Substitutions in an Antibody Fv Against a DUF3558 Domain-Containing Protein

A binder for this site had to solve two chemical problems at once. Part of the surface is greasy, made of aromatic and aliphatic side chains that are best covered by other nonpolar groups. Right beside it lies a cluster of acidic residues, with an arginine among them, where charge and hydrogen bonding matter more than bulk. The target was a DUF3558 domain-containing protein from Amycolatopsis, and the binder was an antibody Fv, a heavy variable domain (H) paired with a light one (L). Nothing here was measured at the bench: the structures and the effects on binding were all computed, and whether any of these designs really binds is unknown.

Target sequence: MWRPTKSDNGCASQKHGFGSVSIYLVPEAGIDQLSPGQGSKIPTRVGSREAVEIPGDAGKQACTVAIAVTKGSRMTASTSLNKGTNEEACALSREIATAAEPELPRGN

Starting Fv: VH: QVQLKQSDAELVKPGASVKISCKASGYDDPFAFDHWVKQKPEQGLDWIGYIFELLGVTKYNEKFKDKVTLTADKSSSTASMHLNSLTSEDSAVYFCKRSHHPLEYWGQGTTLTVSS VL: DILMTQSHKFMSTSVGDRVSITCKASQDIRYYLAWYQQKPGRSPKVLIYSASSRYTGVPDRFTGSGSGTDFTLTISNVQSEDLTDYFCQQYLELPHTFGVGTKLELK

In silico complex, binder last:
Amino acid sequence: MWRPTKSDNGCASQKHGFGSVSIYLVPEAGIDQLSPGQGSKIPTRVGSREAVEIPGDAGKQACTVAIAVTKGSRMTASTSLNKGTNEEACALSREIATAAEPELPRGN
Amino acid sequence: QVQLKQSDAELVKPGASVKISCKASGYDDPFAFDHWVKQKPEQGLDWIGYIFELLGVTKYNEKFKDKVTLTADKSSSTASMHLNSLTSEDSAVYFCKRSHHPLEYWGQGTTLTVSS
Amino acid sequence: DILMTQSHKFMSTSVGDRVSITCKASQDIRYYLAWYQQKPGRSPKVLIYSASSRYTGVPDRFTGSGSGTDFTLTISNVQSEDLTDYFCQQYLELPHTFGVGTKLELK
């Protein structure tokens, strides 16, 4: 069973034996300020928006896809798996980011 | 065990509307994606669109955006696809797929026949 | 839209053989590629995702390879139940798109 947690700026969910997934709006920092953690930032796009993908940001079986909302703000979709690969985590993070992208503000 | 059960085959007249349903059992995932896929006989698959359970956000393939409306009812674990203004081009098998990558589950398909 | 091309609509083989089915994307999709098997009258079944990761319960004789634009599904030691249809699908960008399929037939 997935156990969601909601906040003012996002949502996360965890399932024992599988991992965790989250989506958060970060109004105070853009994708240029996002730390790659243990991974490397790969430039990409989600829809028409500039984005980065960070396989392995939290170690093995992890990935973040982040969308630039403005130069100084972002949306971050992150997946961490108990078992699997960075590529599996990236696929889920990208799917979540893609679904959320139309709901994001149009910034300058 | 996760199963998706789709509504029965439909025979309808041109100009009508139809609703195809997809009931999920044994699986409740707020990060699940409910996809719909069209397949005409001896042809490839066309992705119609999805609804993202967590946000209620729908995304449509542009070629279906004026034909299809996707909905989901969390209380009954049922996703539905409404097709309007039916023509013979809409005759196909329609599949639902629920995914939380890499996990995915397919319904058995619903055959729609639009006959004048 | 990203066009997925399977250059061979039909391929002939024999039980016990090794066969390779190809798929080409019209632009770089990295590893966002899945392979599906579909038997007549049935729903598609995922065999491979992330270009090379085997879905749970899929036999070892199914191997996915490639990245970028060129992808291959290899079936070693072909079994009679493998003589059916195979589709590739990209899921990097919306709309998700499928190849038209390759039907594997008995020689």

Residues are numbered sequentially along each chain, not by an antibody numbering scheme. In the starting model the heavy chain covered the greasy part. H:F31 in CDR-H1 and H:H100 in CDR-H3 lay near target W2, F18, V21 and I96, while H:F33, H:Y50 and H:F52 gathered around target A99. The light chain faced the charged part, with L:R30, L:Y31 and L:Y32 of CDR-L1 near target E53, E87 and R94. This starting Fv was the first reference.

The first mutant carried H:Y50→S, in CDR-H2. The tyrosine had rested its ring on target A99. Entry — H:Y50→S, binder against the target: no predicted change from the reference, which was kept. The serine made no lasting contact of its own. Elsewhere in the model, H:H35 gained a hydrogen bond to target E95, H:P102 settled on target E88 and L:R30 on target I42. These gains may have made up for the lost ring.

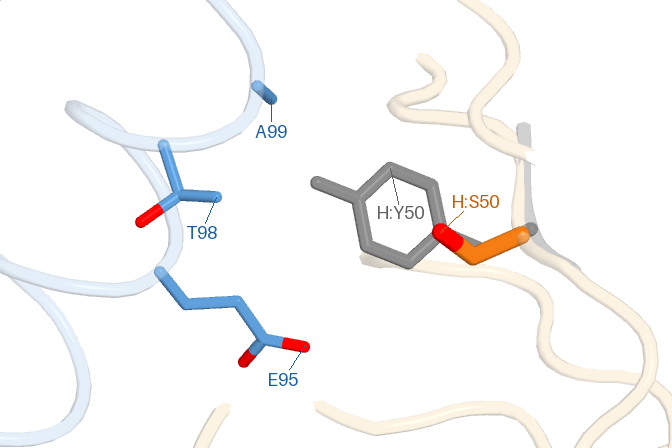
Close-up of H:Y50→S, with the old side chain in gray, the new one in orange and target E95, T98 and A99 in blue. In every panel, a dashed line is a polar contact in that particular model; the text counts only contacts that most of the models share.

The next mutant paired H:F52→L in CDR-H2 with L:Y32→A in CDR-L1. H:F52 had packed against target I96 and A99. L:Y32 had hydrogen-bonded to target E53 and R94 and covered target A91 and R94. Binding with H:F52→L/L:Y32→A was predicted to worsen, and the reference stayed in place. The model was too uncertain to show new contacts. Alanine can supply neither the ring nor the hydroxyl of tyrosine, which may have mattered, but the pair alone could not show which substitution did the harm.

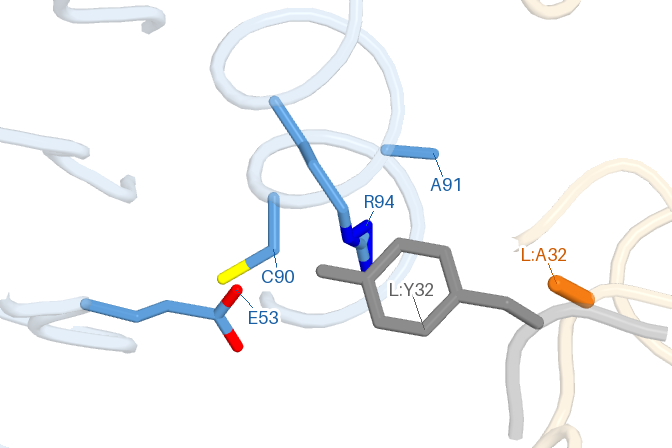
Close-up of L:Y32→A, with target E53, C90, A91 and R94.

H:H101→N in CDR-H3 was then combined with L:Y31→N in CDR-L1. The histidine had packed on target E88 and A91; the tyrosine had hydrogen-bonded to target E53 and lain against target E87. All told, the H:H101→N/L:Y31→N variant was predicted to bind the target more weakly, so the reference did not change. No reliable arrangement emerged for either asparagine. Both substitutions removed a ring, and the loss of packing surface is a plausible cause, though its source could not be assigned to one chain.

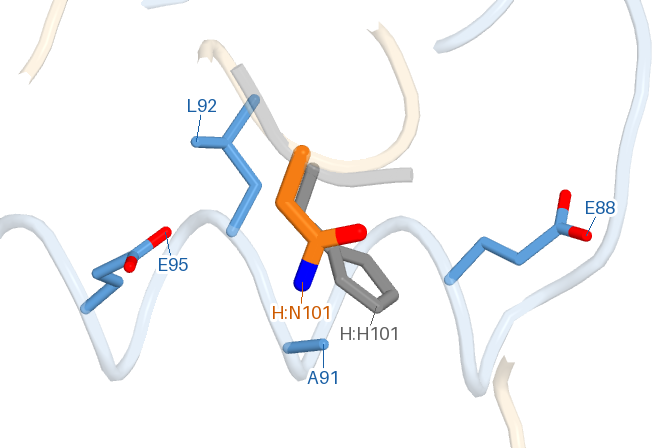
Close-up of H:H101→N, with target E88, A91, L92 and E95.

Two acids came next, H:Y50→E in CDR-H2 and L:S53→D in CDR-L2. H:Y50 had packed on target A99, and L:S53 had only grazed target E88. Honestly, the H:Y50→E/L:S53→D mutant looked like a predicted step backward, and it was set aside. Its contacts could not be read with confidence. Since the target is rich in glutamates here, repulsion between like charges is a reasonable suspicion, but the two acids were not tested apart.

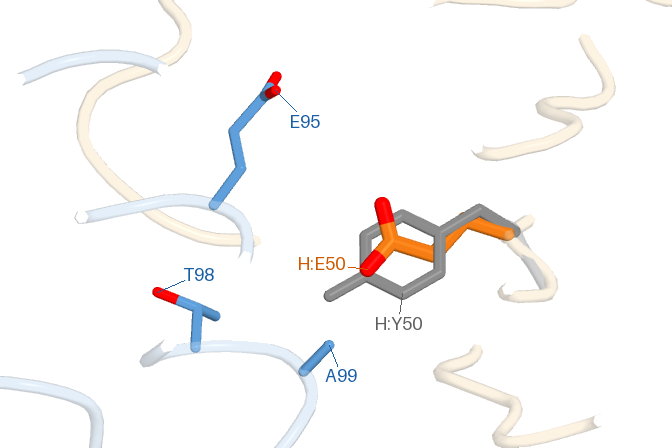
Close-up of H:Y50→E, the mutant laid onto the reference's pose, with target E95, T98 and A99.

The fifth mutant joined H:P30→L in CDR-H1 to H:L54→I in CDR-H2. The proline had packed on target W2 and the leucine on target C11. Predicted affinity class for H:P30→L/H:L54→I: unaltered. The reference was retained. In the model H:L30 only brushed target S13, and H:I54 had no lasting partner. H:F31 also let go of target A12 and H:H100 of target W2, while L:R30 gained target I42. Both substitutions kept a nonpolar side chain, and these edge contacts were apparently worth little, although the contacts alone do not fully explain why so many losses cost nothing.

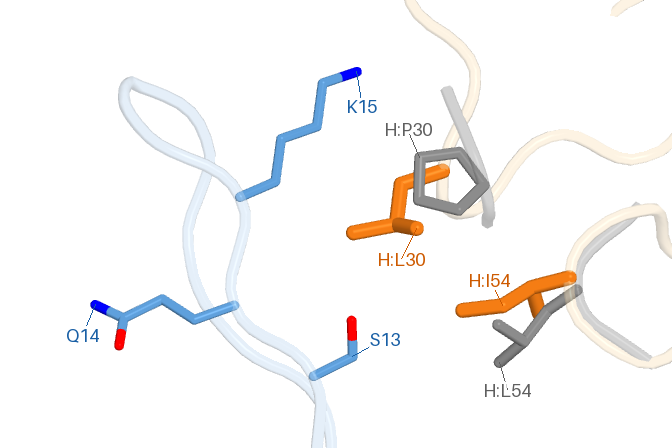
Close-up of H:P30→L/H:L54→I, the reference binder laid onto the mutant's pose, with target S13, Q14 and K15.

H:F52→L was then tried by itself. The phenylalanine had packed on target I96 and A99. Were the binder to take on H:F52→L, the expected result would be no change in binding, and the reference stood. The leucine touched target A99 only lightly, while H:V57 moved onto target A99 and H:P102 onto target E88, perhaps filling in for the ring. This result also bears on the earlier pair with L:Y32→A: since H:F52→L alone was neutral, suspicion there shifts toward the light-chain alanine, or toward the two acting together.

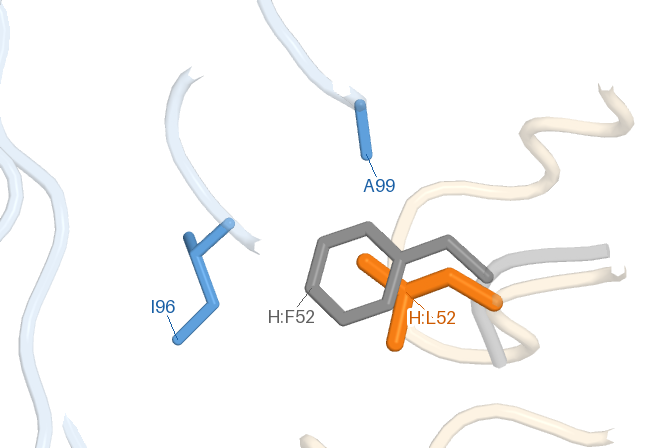
Close-up of H:F52→L, with target I96 and A99.

Next came H:F31→Y in CDR-H1 with H:Y50→D in CDR-H2. H:F31 had lain against target A12, S13, V21 and I96, and H:Y50 against target A99. Entry — H:F31→Y/H:Y50→D, binder against the target: a predicted regression from the reference, which was kept. The model did not settle on a clear set of contacts. The aspartate again brought negative charge toward an acidic target, which may have contributed, but the tyrosine's share remained unknown.

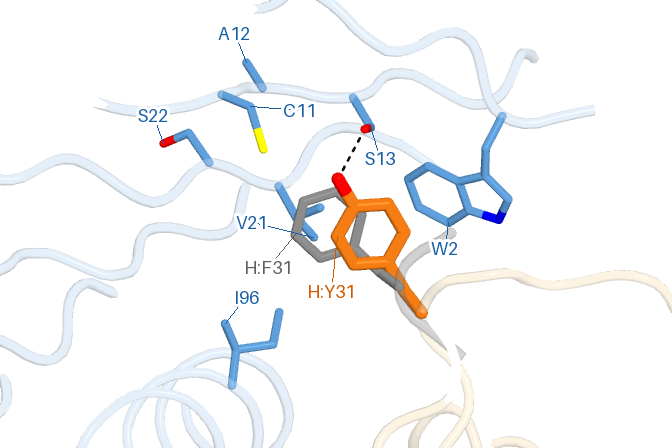
Close-up of H:F31→Y, with target W2, C11, A12, S13, V21, S22 and I96.

L:Y31→K put a positive charge in CDR-L1, where the tyrosine had hydrogen-bonded to target E53 and packed on target E87. Binding with L:Y31→K was predicted to hold, and the reference was not replaced. The lysine formed a salt bridge with target E87. One favorable interaction with an acid seems to have been traded for another, with no net gain.

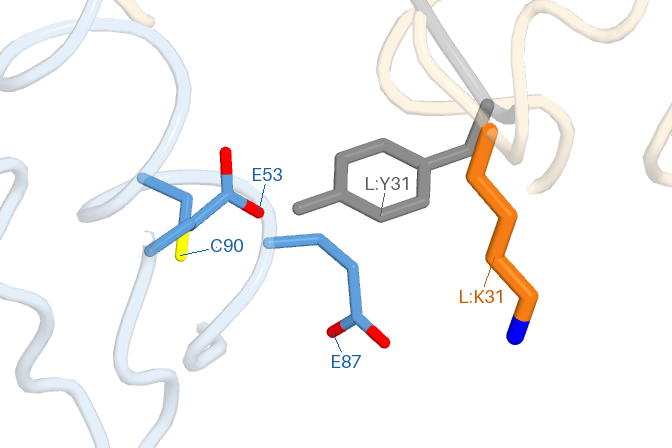
Close-up of L:Y31→K, with target E53, E87 and C90.

The following mutant carried H:F33→P in CDR-H1 and L:S50→G in CDR-L2. H:F33 had packed on target E95, I96 and A99, whereas L:S50 had made only faint contact with target E87 and E88. All told, the H:F33→P/L:S50→G variant was predicted to bind the target more weakly, and it was not carried forward. The model gave no dependable view of the altered site. Proline lacks the aromatic ring and also restricts the backbone, so it is the likelier cause, but the glycine was never tested alone.

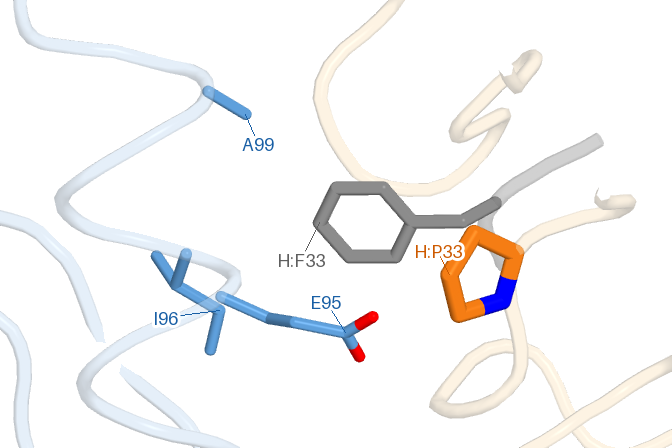
Close-up of H:F33→P, with target E95, I96 and A99.

Two neighbors in CDR-L1 changed together in L:R30→Y/L:Y31→F. The arginine had formed a salt bridge with target E53, despite sitting close to the like charge of target R94. The tyrosine had hydrogen-bonded to target E53 and packed on target E87. Honestly, the L:R30→Y/L:Y31→F mutant looked like a step backward in the predictions, and the reference remained. New contacts could not be resolved. The pair removed a positive charge and a hydroxyl facing the same glutamate, which may have left that acid poorly satisfied.

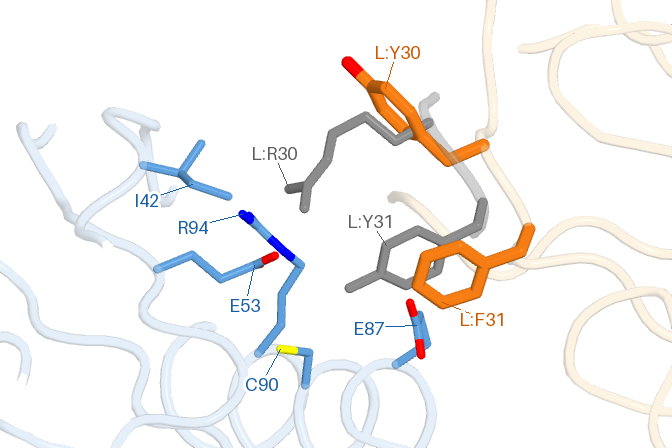
Close-up of L:R30→Y/L:Y31→F, with target I42, E53, E87, C90 and R94.

H:F31→W enlarged the aromatic side chain in CDR-H1 that had packed on target A12, S13, V21 and I96. Predicted affinity class for H:F31→W: improved. This mutant became the new reference. The tryptophan kept its packing on target S13, V21 and I96 and added a hydrogen bond to target S13. H:V57 moved from target E103 to A99, H:P102 gained target E88, and H:L54 lost target C11. The likely reason is that tryptophan offers more aromatic surface than phenylalanine and can hydrogen-bond as well.

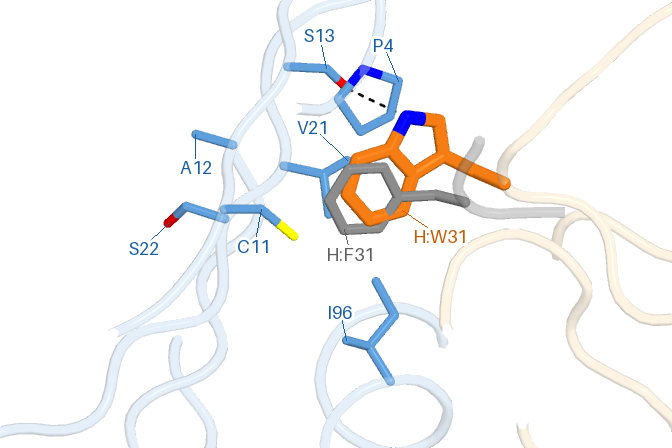
Close-up of H:F31→W, with target P4, C11, A12, S13, V21, S22 and I96.

On this new background, L:Y32→F stripped the hydroxyl from a CDR-L1 tyrosine that had hydrogen-bonded to target E53 and R94 and packed on target A91 and R94. Were the binder to take on L:Y32→F, the expected result would be no change in binding, so the reference with H:W31 was kept. The phenylalanine still packed on target A91 and R94. Elsewhere H:W31 reached target I23, H:L54 target C11 and H:V57 target E103. The ring seems to matter more here than the hydroxyl, which agrees with the poor showing of the pair containing alanine.

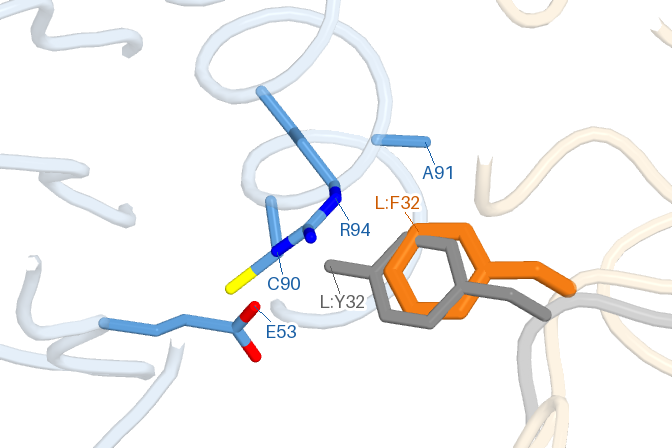
Close-up of L:Y32→F, with target E53, C90, A91 and R94.

H:F33→L in CDR-H1 was next paired with L:Y49→I in the light-chain framework. H:F33 had packed on target E95, I96 and A99; L:Y49 had packed on and hydrogen-bonded to target E88. Entry — H:F33→L/L:Y49→I, binder against the target: no predicted change from the reference, which stood. H:L33 kept only target E95, and L:I49 packed on target E88 without the hydrogen bond. H:H101 also lost target E88, but H:W31 gained target I23, H:V57 target E103, and H:S99 a hydrogen bond to target E95. The new contacts may have offset the old, and both replacements remained bulky and nonpolar.

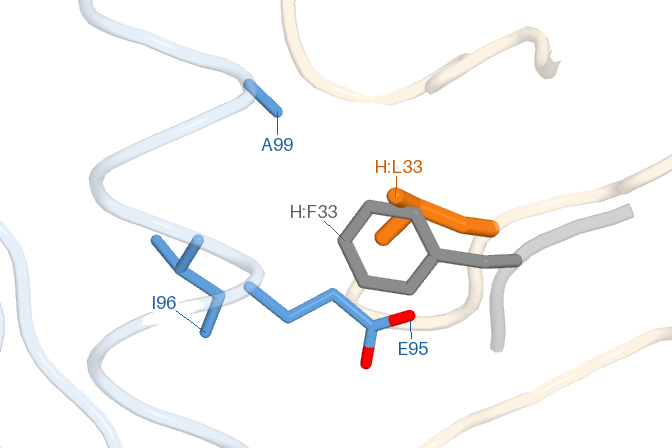
Close-up of H:F33→L, with target E95, I96 and A99.

L:R30→L in CDR-L1 and L:L92→A in CDR-L3 were then made together. The arginine had held its salt bridge to target E53, and the leucine had packed on target R94. Binding with L:R30→L/L:L92→A was predicted to worsen by a large margin, and the reference was unchanged. The model offered no trustworthy contacts. Losing the charge opposite target E53 is a likely part of the cause, in keeping with the other pair that removed L:R30, but the smaller side chain at L:92 may have contributed too.

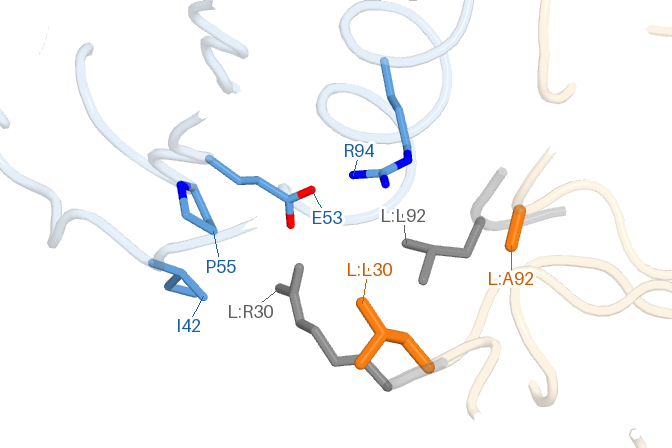
Close-up of L:R30→L/L:L92→A, with target I42, E53, P55 and R94.

H:H100→F replaced a polar ring in CDR-H3 that had packed on target F18 and L92. All told, the H:H100→F variant was predicted to bind the target far more strongly, and it became the new reference. The phenylalanine packed on target W2 as well as F18 and L92. A fully nonpolar ring probably suits these greasy neighbors better than histidine does.

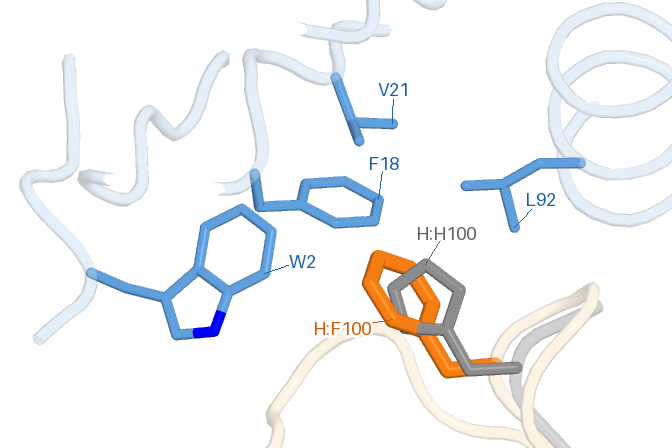
Close-up of H:H100→F, with target W2, F18, V21 and L92.

The last mutant combined L:Y49→N in the light-chain framework with L:S53→R in CDR-L2. L:Y49 had packed on and hydrogen-bonded to target E88, while L:S53 had no lasting contact. Honestly, the L:Y49→N/L:S53→R mutant looked like an improvement in the predictions, and it became the reference. The asparagine kept both kinds of contact with target E88. The arginine packed on target T85 and E88 and formed a salt bridge with target E88. H:H101 also gained target L92 and H:P102 target L81, while H:D29 lost its packing on target W2. The new salt bridge is the most visible gain, though the pair was not separated.

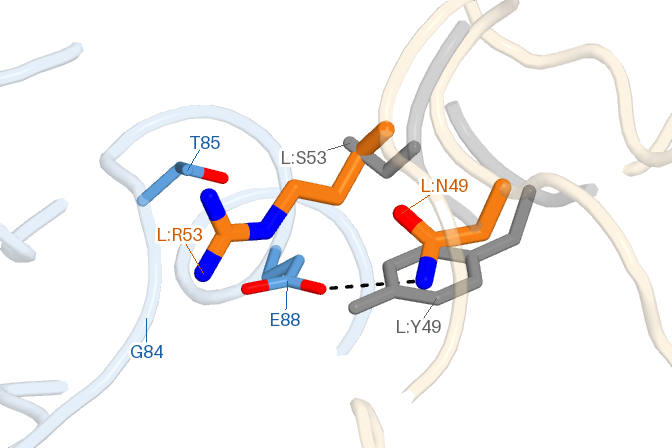
Close-up of L:Y49→N/L:S53→R, with target G84, T85 and E88.

This mutant was the best overall. It carried H:F31→W, H:H100→F, L:Y49→N and L:S53→R, and was predicted to bind far more strongly than the starting Fv.

Final Fv: VH: QVQLKQSDAELVKPGASVKISCKASGYDDPWAFDHWVKQKPEQGLDWIGYIFELLGVTKYNEKFKDKVTLTADKSSSTASMHLNSLTSEDSAVYFCKRSFHPLEYWGQGTTLTVSS VL: DILMTQSHKFMSTSVGDRVSITCKASQDIRYYLAWYQQKPGRSPKVLINSASRRYTGVPDRFTGSGSGTDFTLTISNVQSEDLTDYFCQQYLELPHTFGVGTKLELK

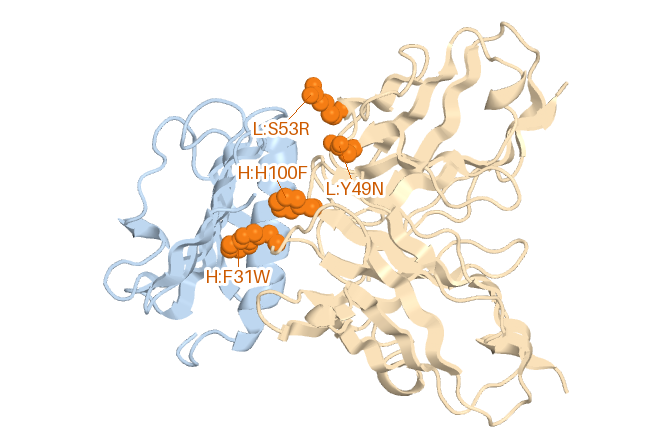
The whole final complex, with the target in pale blue, the binder in pale orange and the side chains that differ from the starting Fv as orange spheres.

Taken together, the predictions favor a binder that meets each half of the site with matching chemistry. Against the greasy half, H:31 and H:100 carried the clearest gains. Position H:31 favored a large aromatic, with tryptophan ahead of phenylalanine, and H:100 favored phenylalanine over histidine, beside target W2, F18 and L92. Around target A99 there was more freedom: H:52 accepted leucine, H:50 accepted serine, and H:33 accepted leucine in a pair. Proline at H:33 and acids at H:50 appeared only in weaker pairs, and are best avoided until tested alone.

Against the charged half, the predictions favor positive charge facing the target's glutamates. L:R30, opposite target E53, is worth keeping, since both pairs that removed it were predicted to be weaker, one of them by far. Arginine at L:53 came with a gain and aspartate there with a loss, each alongside another substitution. L:31 accepted lysine, and L:32 accepted phenylalanine but probably needs a ring. L:49 tolerated change within pairs. The main things to avoid are added negative charge near target E88 and E95, and the loss of aromatic surface where the binder covers the target's nonpolar patch.